Engineer: The target is a secretion system C-terminal sorting domain-containing protein from a Bacteroidales bacterium.

Target sequence: MKKLKSGSSTSKGSTNSKSDAEETNSNSATLEQNTPNPFTQKTEIRFFIPEAFSHAMIYIYNMRGMQIKSISIPEKGYGTITINGSDLQAGMYLYTLIVDGKEVDTKRMILTQ

Starting antibody Fv, numbered sequentially along each chain: VH: DVQLQESGPSLVKPSQTLSLTCSVTGDSITFGIRSWIRKFPGNRLEYMGYVFSTRFKEYNPSLKSRISITRDTSKNQYYLDLNSVTTEDTATYYCANFPADYWGQGTLVTVSA VL: DIVLTQSPATLSVTPGNSVSLSCRASQSVSSFLHWYQQKSHESPRLLIKYASKRDSGIPSRFRGRGRGTRFRLSINSVETEDFGMYFCQQFISDVATFGGGTKLEIK

Here is the predicted structure of the unmutated complex.
């Protein structure tokens, strides 16, 4: 089982990616909330990977922390992946962007199918 | 196998910080949602919030500025800090996983002058 | 916020009879609703997950149904150990919320 790397964080929960420009300059990786959320058939996850990094992954976990999917991100810059609802059981999931072995961000997504 | 146990003071004065510990055996807290829930006199339950990782936590909006949930994976413990308590915070406090098929036994905390 | 309204607040029943408890959500929670039982001086016990799936070890007399905004928990042939509080919980929003509970008591 792949362990989720912990990092420093604030604990307010809820919103993220508000001040996009301040957090998304070319030296910071970013992870966006999936759209649509909740979803029934498919959803898209958008992200940015700076040129300086060599390895990026998105992992999808269930609420118990089991890794359900791992998705390699081979290209730098802005990108999008599609998650098909048919690949998962209805439920709540967390998805985490890890860049060069370090957790960047985590979001919650909801499959209602 | 899995056991959760709350510990901390049973009496706290108004305006102080309530600090509780959940000690977990039989499971690693590195993975999965770790929750705090409280039951008020009169049998009303309130979900206070959870921690998933150092960077990902969600708090009940009604507690937003007063609550902090943190963890120490090396001790397999996670914590509740609730600042500026009043008599309305008198409740039995539970730690639980999610879905909450495991609960601690609960600890009654009374806030009284 | 998603508000869960449970009714009735109190339900008196003679052991052996069947009951049905209601939970209504202010907006759709799909099937993302759990049911819990709490007896006096005990921790809550998870009964039903995702509206209709009994948790491990839960007797078949407990049945959940519903989707969207309307949910029911049925207990066929109530036994003396079933008396206590019953709570619904939604978990589609960022932070889960509980209903106000139904007290099941002996008639």
């Amino acid at each position: 089982m792949k362990k989720l790397k912990s990092g420093s964080s604030t604990s307010k929960g809820s919103t993220n990616s508000k001040s996009d420009a301040e957090e998304t300059n070319s030296n910071s990786a970013t992870l966006e909330q999936n759209t649509p959320n909740p979803f029934t058939q498919k959803t898209e996850i958008r992200f940015f990977i700076p040129e300086a990094f060599s390895h990026a992954m998105i992992y999808i976990y269930n609420m118990r922390g089991m890794q359900i999917k791992s998705i390699s991100i081979p290209e730098k810059g802005y990108g999008t992946i599609t998650i098909n609802g048919s690949d998962l059981q209805a439920g709540m999931y967390l998805y985490t962007l890890i860049v060069d072995g370090k957790e960047v961000d985590t979001k919650r997504m909801i499959l209602t199918q | 196998d899995v056991q959760l146990q709350e510990s901390g003071p049973s009496l706290v004065k108004p305006s102080q910080t309530l600090s509780l510990t959940c000690s977990v055996t039989g499971d690693s807290i590195t993975f999965g949602i770790r929750s705090w829930i409280r039951k008020f006199p009169g049998n009303r339950l309130e979900y206070m919030g959870y921690v998933f990782s150092t960077r990902f936590k969600e708090y009940n909006p009604s507690l937003k500025s007063r609550i902090s949930i943190t963890r120490d994976t090396s001790k397999n413990q996670y914590y509740l800090d609730l600042n500026s308590v009043t008599t309305e915070d008198t409740a039995t406090y539970y730690c639980a996983n999610f879905p909450a098929d495991y609960w601690g036994q609960g600890t009654l905390v009374t806030v009284s002058a | 916020d998603i508000v869960l309204t449970q009714s009735p607040a109190t339900l008196s029943v003679t052991p052996g009879n069947s009951v049905s408890l209601s939970c209504r959500a202010s907006q759709s929670v799909s099937s993302f609703l759990h049911w819990y039982q709490q007896k006096s001086h005990e921790s809550p016990r998870l009964l039903i997950k995702y509206a209709s799936k009994r948790d491990s070890g839960i007797p078949s007399r407990f049945r959940g149904r519903g989707r969207g905004t309307r949910f029911r928990l049925s207990i066929n042939s109530v036994e003396t150990e079933d008396f206590g509080m019953y709570f619904c919980q939604q978990f589609i929003s960022d932070v889960a919320t509980f209903g106000g509970g139904t007290k099941l008591e002996i008639k």

All structures and binding changes here are computed predictions, not observations.

Does the H:F98K/L:F91L variant bind less well than the starting design?

Analyst: Yes, predicted binding is far weaker. H:Phe98 rests against target Met63, which H:Lys98 only grazes, and H:Ile33 loses its backbone hydrogen bond to that methionine. Position L:91 makes little contact either way. A charge beside a greasy side chain may be costly, though the two replacements cannot be separated.

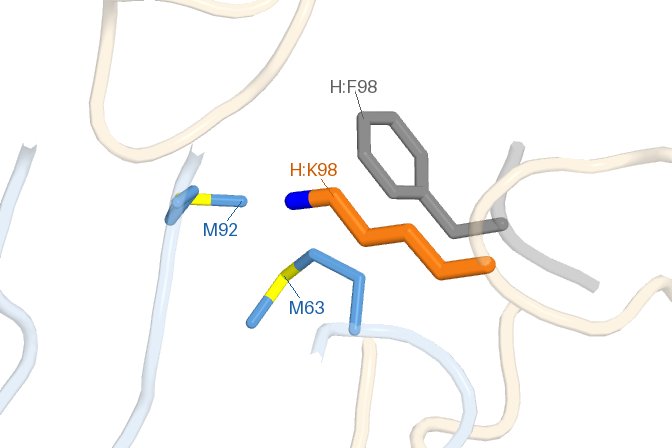
H:F98K near target Met63 and Met92, with the old side chain gray, the new one orange and target residues blue. Dashes in these pictures mark polar contacts in a single prediction; the text goes by what most predictions agree on, which may be fewer bonds.

Engineer: If we swap in H:R55T/L:S30Y, does the hold change?

Analyst: Yes, the modelled hold improves, making this the working design. H:Arg55 lies against target Gly7 and Glu103, whereas H:Thr55 hydrogen-bonds to Glu103. L:Tyr30 keeps the serine's contact with target Thr112 and also reaches Pro38. Either could help, and the pose shifts too.

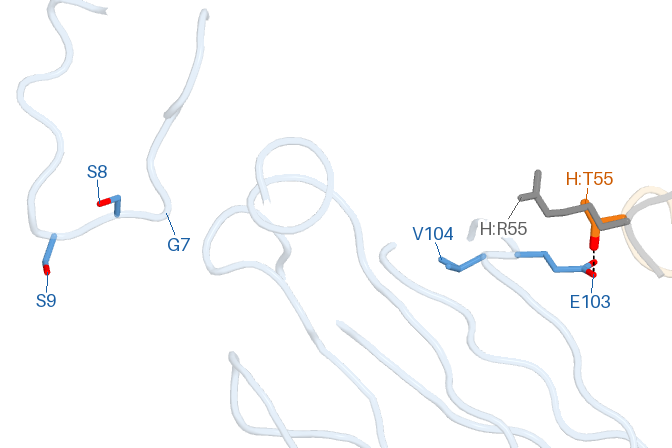
H:R55T near target Gly7, Glu103 and Val104.

Engineer: What does L:I92W do to binding strength?

Analyst: Predicted strength decreases, so L:Ile92 stays. Tryptophan keeps the contact with target Ile110 and the backbone bond to Arg108, and adds Pro38. But the pose moves, breaking backbone bonds from H:Gly32 to target Arg64 and L:Ser93 to Arg108. The bulky ring probably unseats its surroundings.

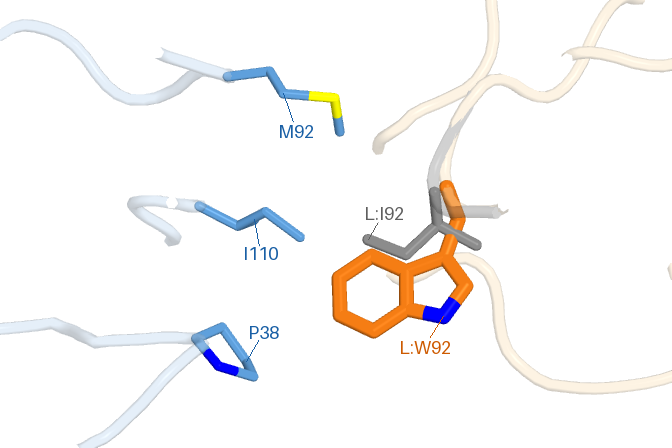
L:I92W near target Pro38, Met92 and Ile110, with the old binder overlaid on the new pose.

Engineer: Does H:T54K/H:A100G bind less well than the working design?

Analyst: No, it is predicted to bind better, and both replacements carry forward. H:Lys54 meets target Gly7, where threonine had no lasting contact, while position H:100 has none before or after. H:Ile33 leaves target Leu94, but H:Thr55 gains hydrogen bonds to Glu103 and Thr106 and contact with Asp105. The benefit may therefore come from a better-seated CDR-H2 loop.

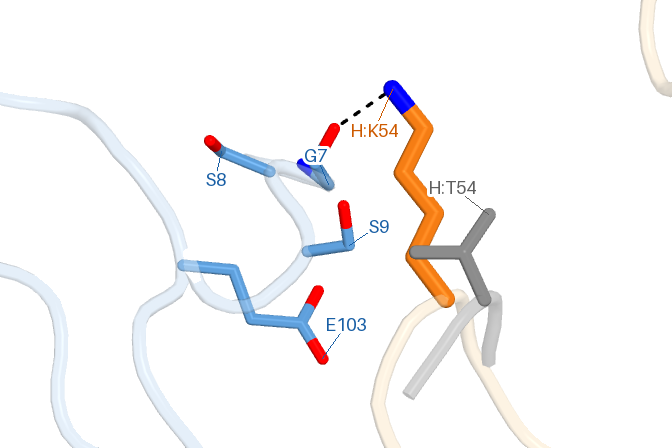
H:T54K near target Gly7, Ser8 and Glu103, with the old binder overlaid on the new pose.

Engineer: Would H:I33Y/H:T55S alter the grip?

Analyst: Yes, the predicted grip loosens greatly. H:Tyr33 spreads across target Met63, Met92 and Leu94 but lacks isoleucine's backbone bond to Met63. H:Ser55 retains only a bond to Glu103 from threonine's network, and H:Phe56 leaves target Lys107 and Arg108. The extra hydrophobic contact apparently cannot repay these losses.

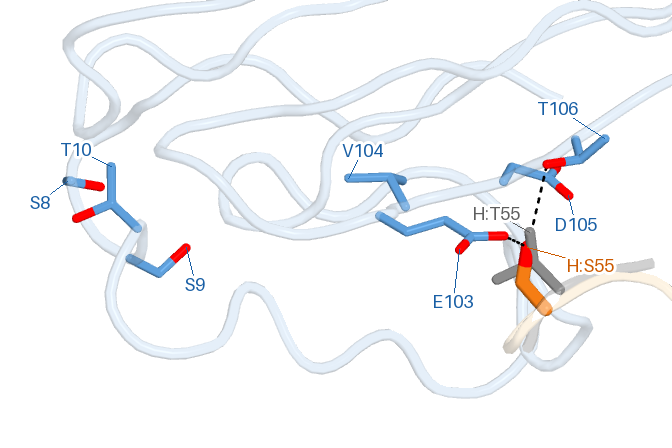
H:T55S near target Glu103, Asp105 and Thr106.

Engineer: What is the impact of H:F31R?

Analyst: Predicted binding is about the same, so the working design stands. H:Phe31 lies against target Lys3 and Gly65, while arginine just brushes Arg64 and Gly65. H:Thr55 also loses its backbone bond to Glu103. The ring's contacts seem to contribute little.

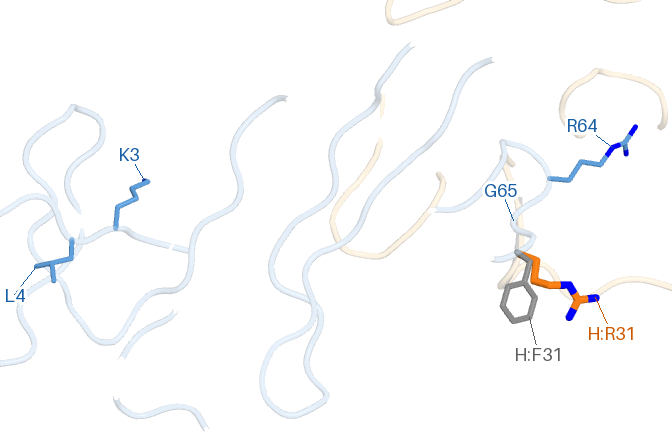
H:F31R near target Lys3, Arg64 and Gly65.

Engineer: Is H:I33L/L:I92W a weaker binder?

Analyst: Yes, it is expected to be weaker. H:Leu33 preserves isoleucine's backbone bond and packing with target Met63. L:Trp92 adds target Pro38 and Thr112 to the existing Ile110 contact, while H:Phe98 leaves Met92. Tryptophan is the likelier cause, given its earlier result alone.

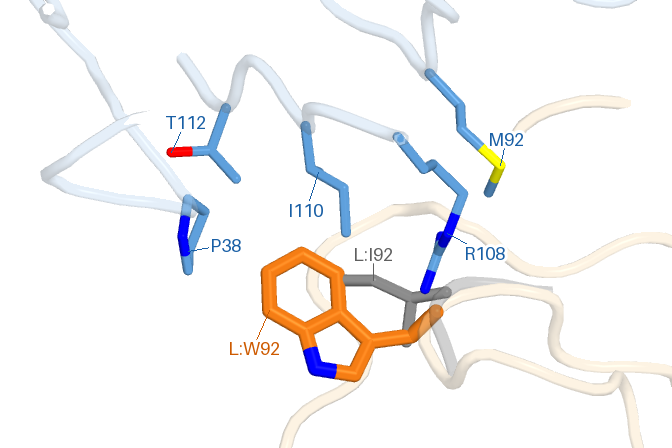
L:I92W near target Pro38, Arg108, Ile110 and Thr112.

Engineer: Does the binder hold on differently with L:Y30E?

Analyst: Not really; the computed hold is similar, and L:Tyr30 stays. Both side chains lie against target Thr112, so an aromatic ring appears unnecessary here.

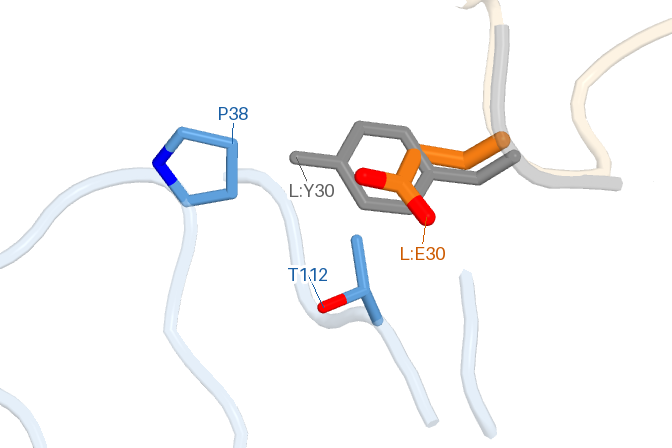
L:Y30E near target Pro38 and Thr112.

Engineer: How does H:Y50F/L:F32G affect binding strength?

Analyst: It falls sharply in the prediction. Position H:50 hardly reaches target Arg108 with either ring. L:Phe32 covers target Gly91 and Ile110, and glycine abandons both. H:Glu58 gains a salt bridge to Arg108, but H:Ile33 loses its Met63 bond and H:Phe56 leaves Lys107 and Arg108. Uncovering the nonpolar patch is a plausible cause, though not isolated.

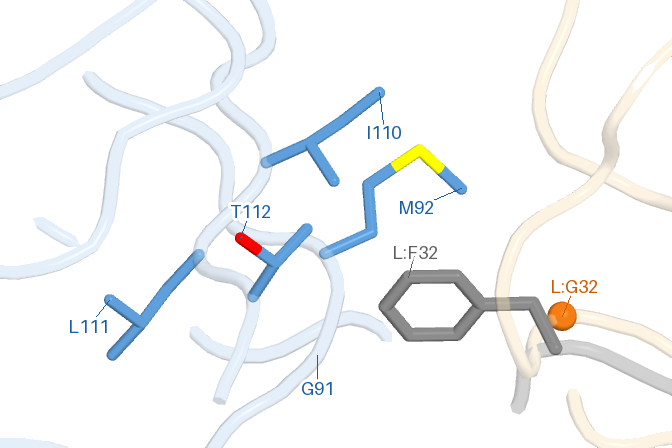
L:F32G near target Gly91, Met92 and Ile110.

Engineer: Does H:F52R/H:K54S bind less well?

Analyst: Yes, predicted binding weakens. H:Arg52 keeps phenylalanine's contacts with target Tyr61 and Leu94 and adds a salt bridge to Glu103, while H:Ser54 gives up lysine's Gly7 contact. The pose shifts, gaining some contacts elsewhere but breaking backbone bonds from H:Ile33 to Met63 and H:Thr55 to Glu103. The new charge pair seems insufficient compensation.

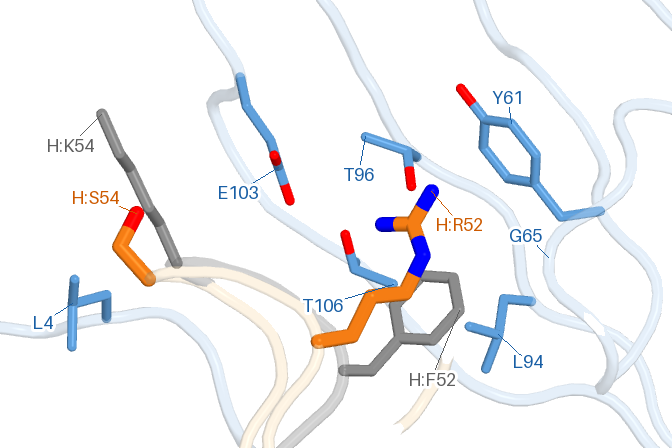
H:F52R/H:K54S near target Tyr61, Leu94 and Glu103.

Engineer: Would H:F31K change the hold?

Analyst: Not really; the modelled hold is comparable, and H:Phe31 remains. Lysine trades the ring's contacts with target Lys3 and Gly65 for a glancing approach to Arg64 and Gly65, while L:Tyr50 picks up Gly91. As with arginine, a long, charged side chain appears tolerated.

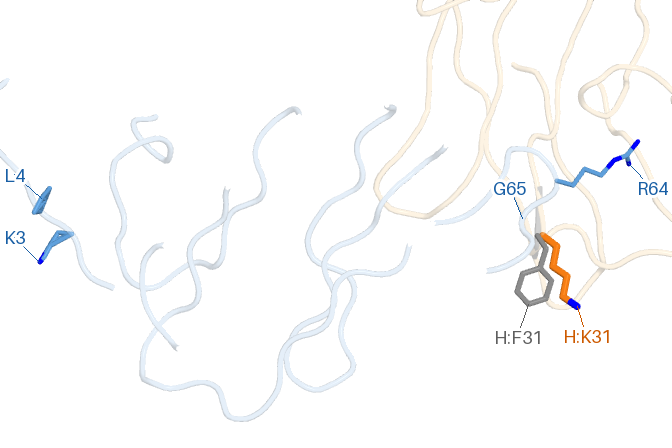
H:F31K near target Lys3, Arg64 and Gly65.

Engineer: What effect does H:F56S/L:F32I have?

Analyst: Expected binding strength decreases. H:Phe56 spans target Leu94, Thr106, Lys107 and Arg108, but serine reaches only Thr106. L:Ile32 keeps target Ile110 and exchanges Gly91 for Met92. Despite a new backbone bond from L:Phe91 to Arg108, losing the two broad rings probably costs too much packing.

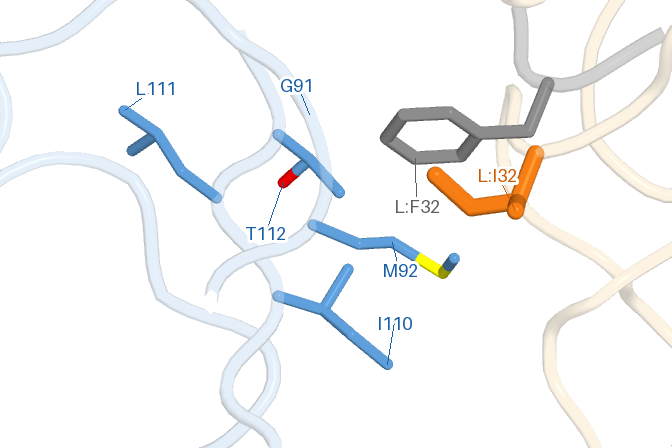
L:F32I near target Gly91, Met92 and Ile110.

Engineer: Does H:I33M weaken binding?

Analyst: No, predicted binding improves, and this becomes the working design. H:Met33 keeps isoleucine's backbone bond and packing with target Met63 and extends to Leu94. H:Ser53 gains a hydrogen bond to target Thr106, H:Lys54 a backbone bond to Glu103, and H:Pro99 contact with Met63, though H:Phe98 leaves Met92. A flexible, unbranched chain plausibly fills this hydrophobic spot without straining the backbone.

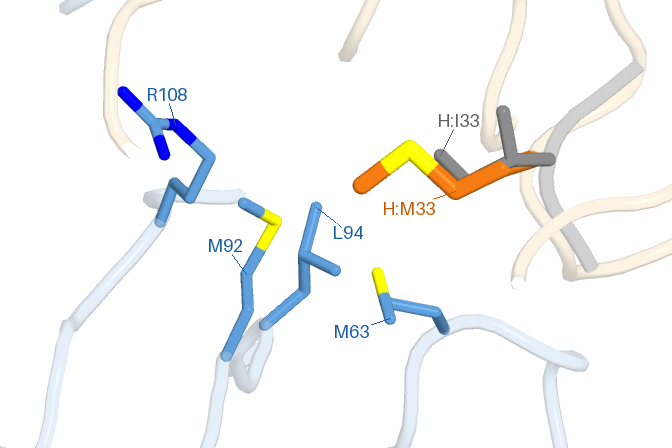
H:I33M near target Met63, Met92 and Leu94.

Engineer: If we swap in H:F31S/L:S93G, is the grip different?

Analyst: Yes, the computed grip is much weaker. H:Phe31 now rests on target Tyr61 and Gly65, whereas serine scarcely meets the surface. L:Gly93 keeps the backbone bond to target Arg108. However, H:Met33, H:Ser53 and H:Lys54 lose their bonds to Met63, Thr106 and Glu103, respectively. A short residue at H:31 or a floppier CDR-L3 could be responsible.

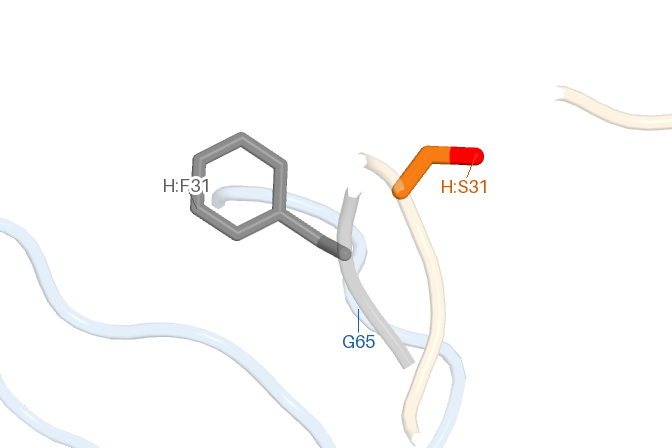
H:F31S near target Gly65, with the old binder overlaid on the new pose.

Engineer: What is the impact of H:M33V/H:F52W?

Analyst: Predicted strength is roughly unchanged, so neither is kept. H:Val33 retains the bond and packing with target Met63 but not Leu94. H:Trp52 keeps target Tyr61, Gly65 and Leu94 but leaves Thr106, and H:Ser53, H:Lys54 and H:Thr55 each lose a hydrogen bond. H:Phe98 regains Met92, but the contacts do not really explain the tie.

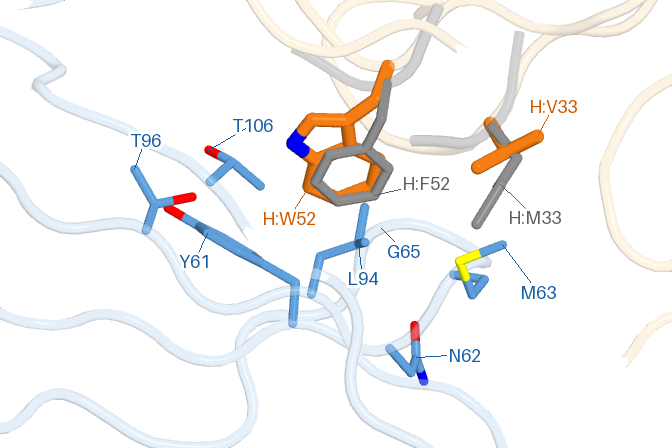
H:M33V/H:F52W near target Tyr61, Met63 and Leu94.

Engineer: Which design comes out best overall?

Analyst: The one carrying H:I33M/H:T54K/H:R55T/H:A100G/L:S30Y. It is predicted to bind far better than the start, with a confidently modelled interface.

Final sequence: VH: DVQLQESGPSLVKPSQTLSLTCSVTGDSITFGMRSWIRKFPGNRLEYMGYVFSKTFKEYNPSLKSRISITRDTSKNQYYLDLNSVTTEDTATYYCANFPGDYWGQGTLVTVSA VL: DIVLTQSPATLSVTPGNSVSLSCRASQSVYSFLHWYQQKSHESPRLLIKYASKRDSGIPSRFRGRGRGTRFRLSINSVETEDFGMYFCQQFISDVATFGGGTKLEIK

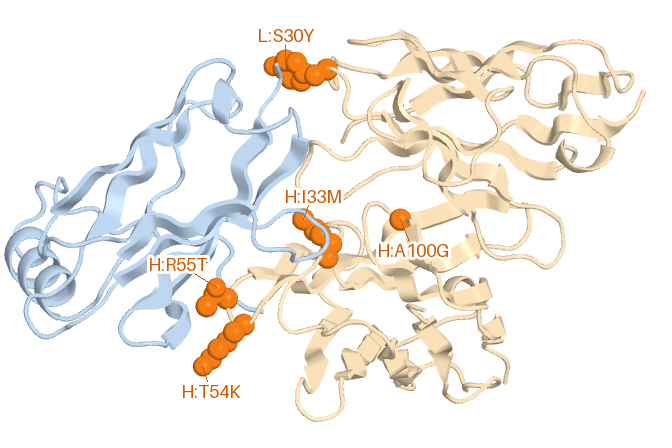
The final complex, with the target pale blue, the binder pale orange and side chains that differ from the start as orange spheres.

Engineer: What does this target want from a binder?

Analyst: The predictions favor hydrophobic cover for its strands, edged with polar bonds. That means methionine at H:33 over target Met63 and Leu94, and aromatic rings at H:52 over Tyr61 and Leu94, H:56 along Thr106 to Arg108, and L:32 over Gly91 and Ile110. H:Ser53, H:Lys54 and H:Thr55 supply hydrogen bonds around target Glu103 and Thr106. Salt bridges join H:Asp101 to target Arg64 and L:Asp94 to Arg108, though neither binder position is varied here. H:31 and L:30 tolerate the charged replacements tried.

The predictions disfavor tryptophan at L:92 and, with less certainty because they come in pairs, shrinking H:56 or L:32, tyrosine at H:33, and positive charge at H:52 or H:98. Above all, they favor preserving the backbone bond from H:33 to target Met63, which is missing in every variant with a large predicted loss.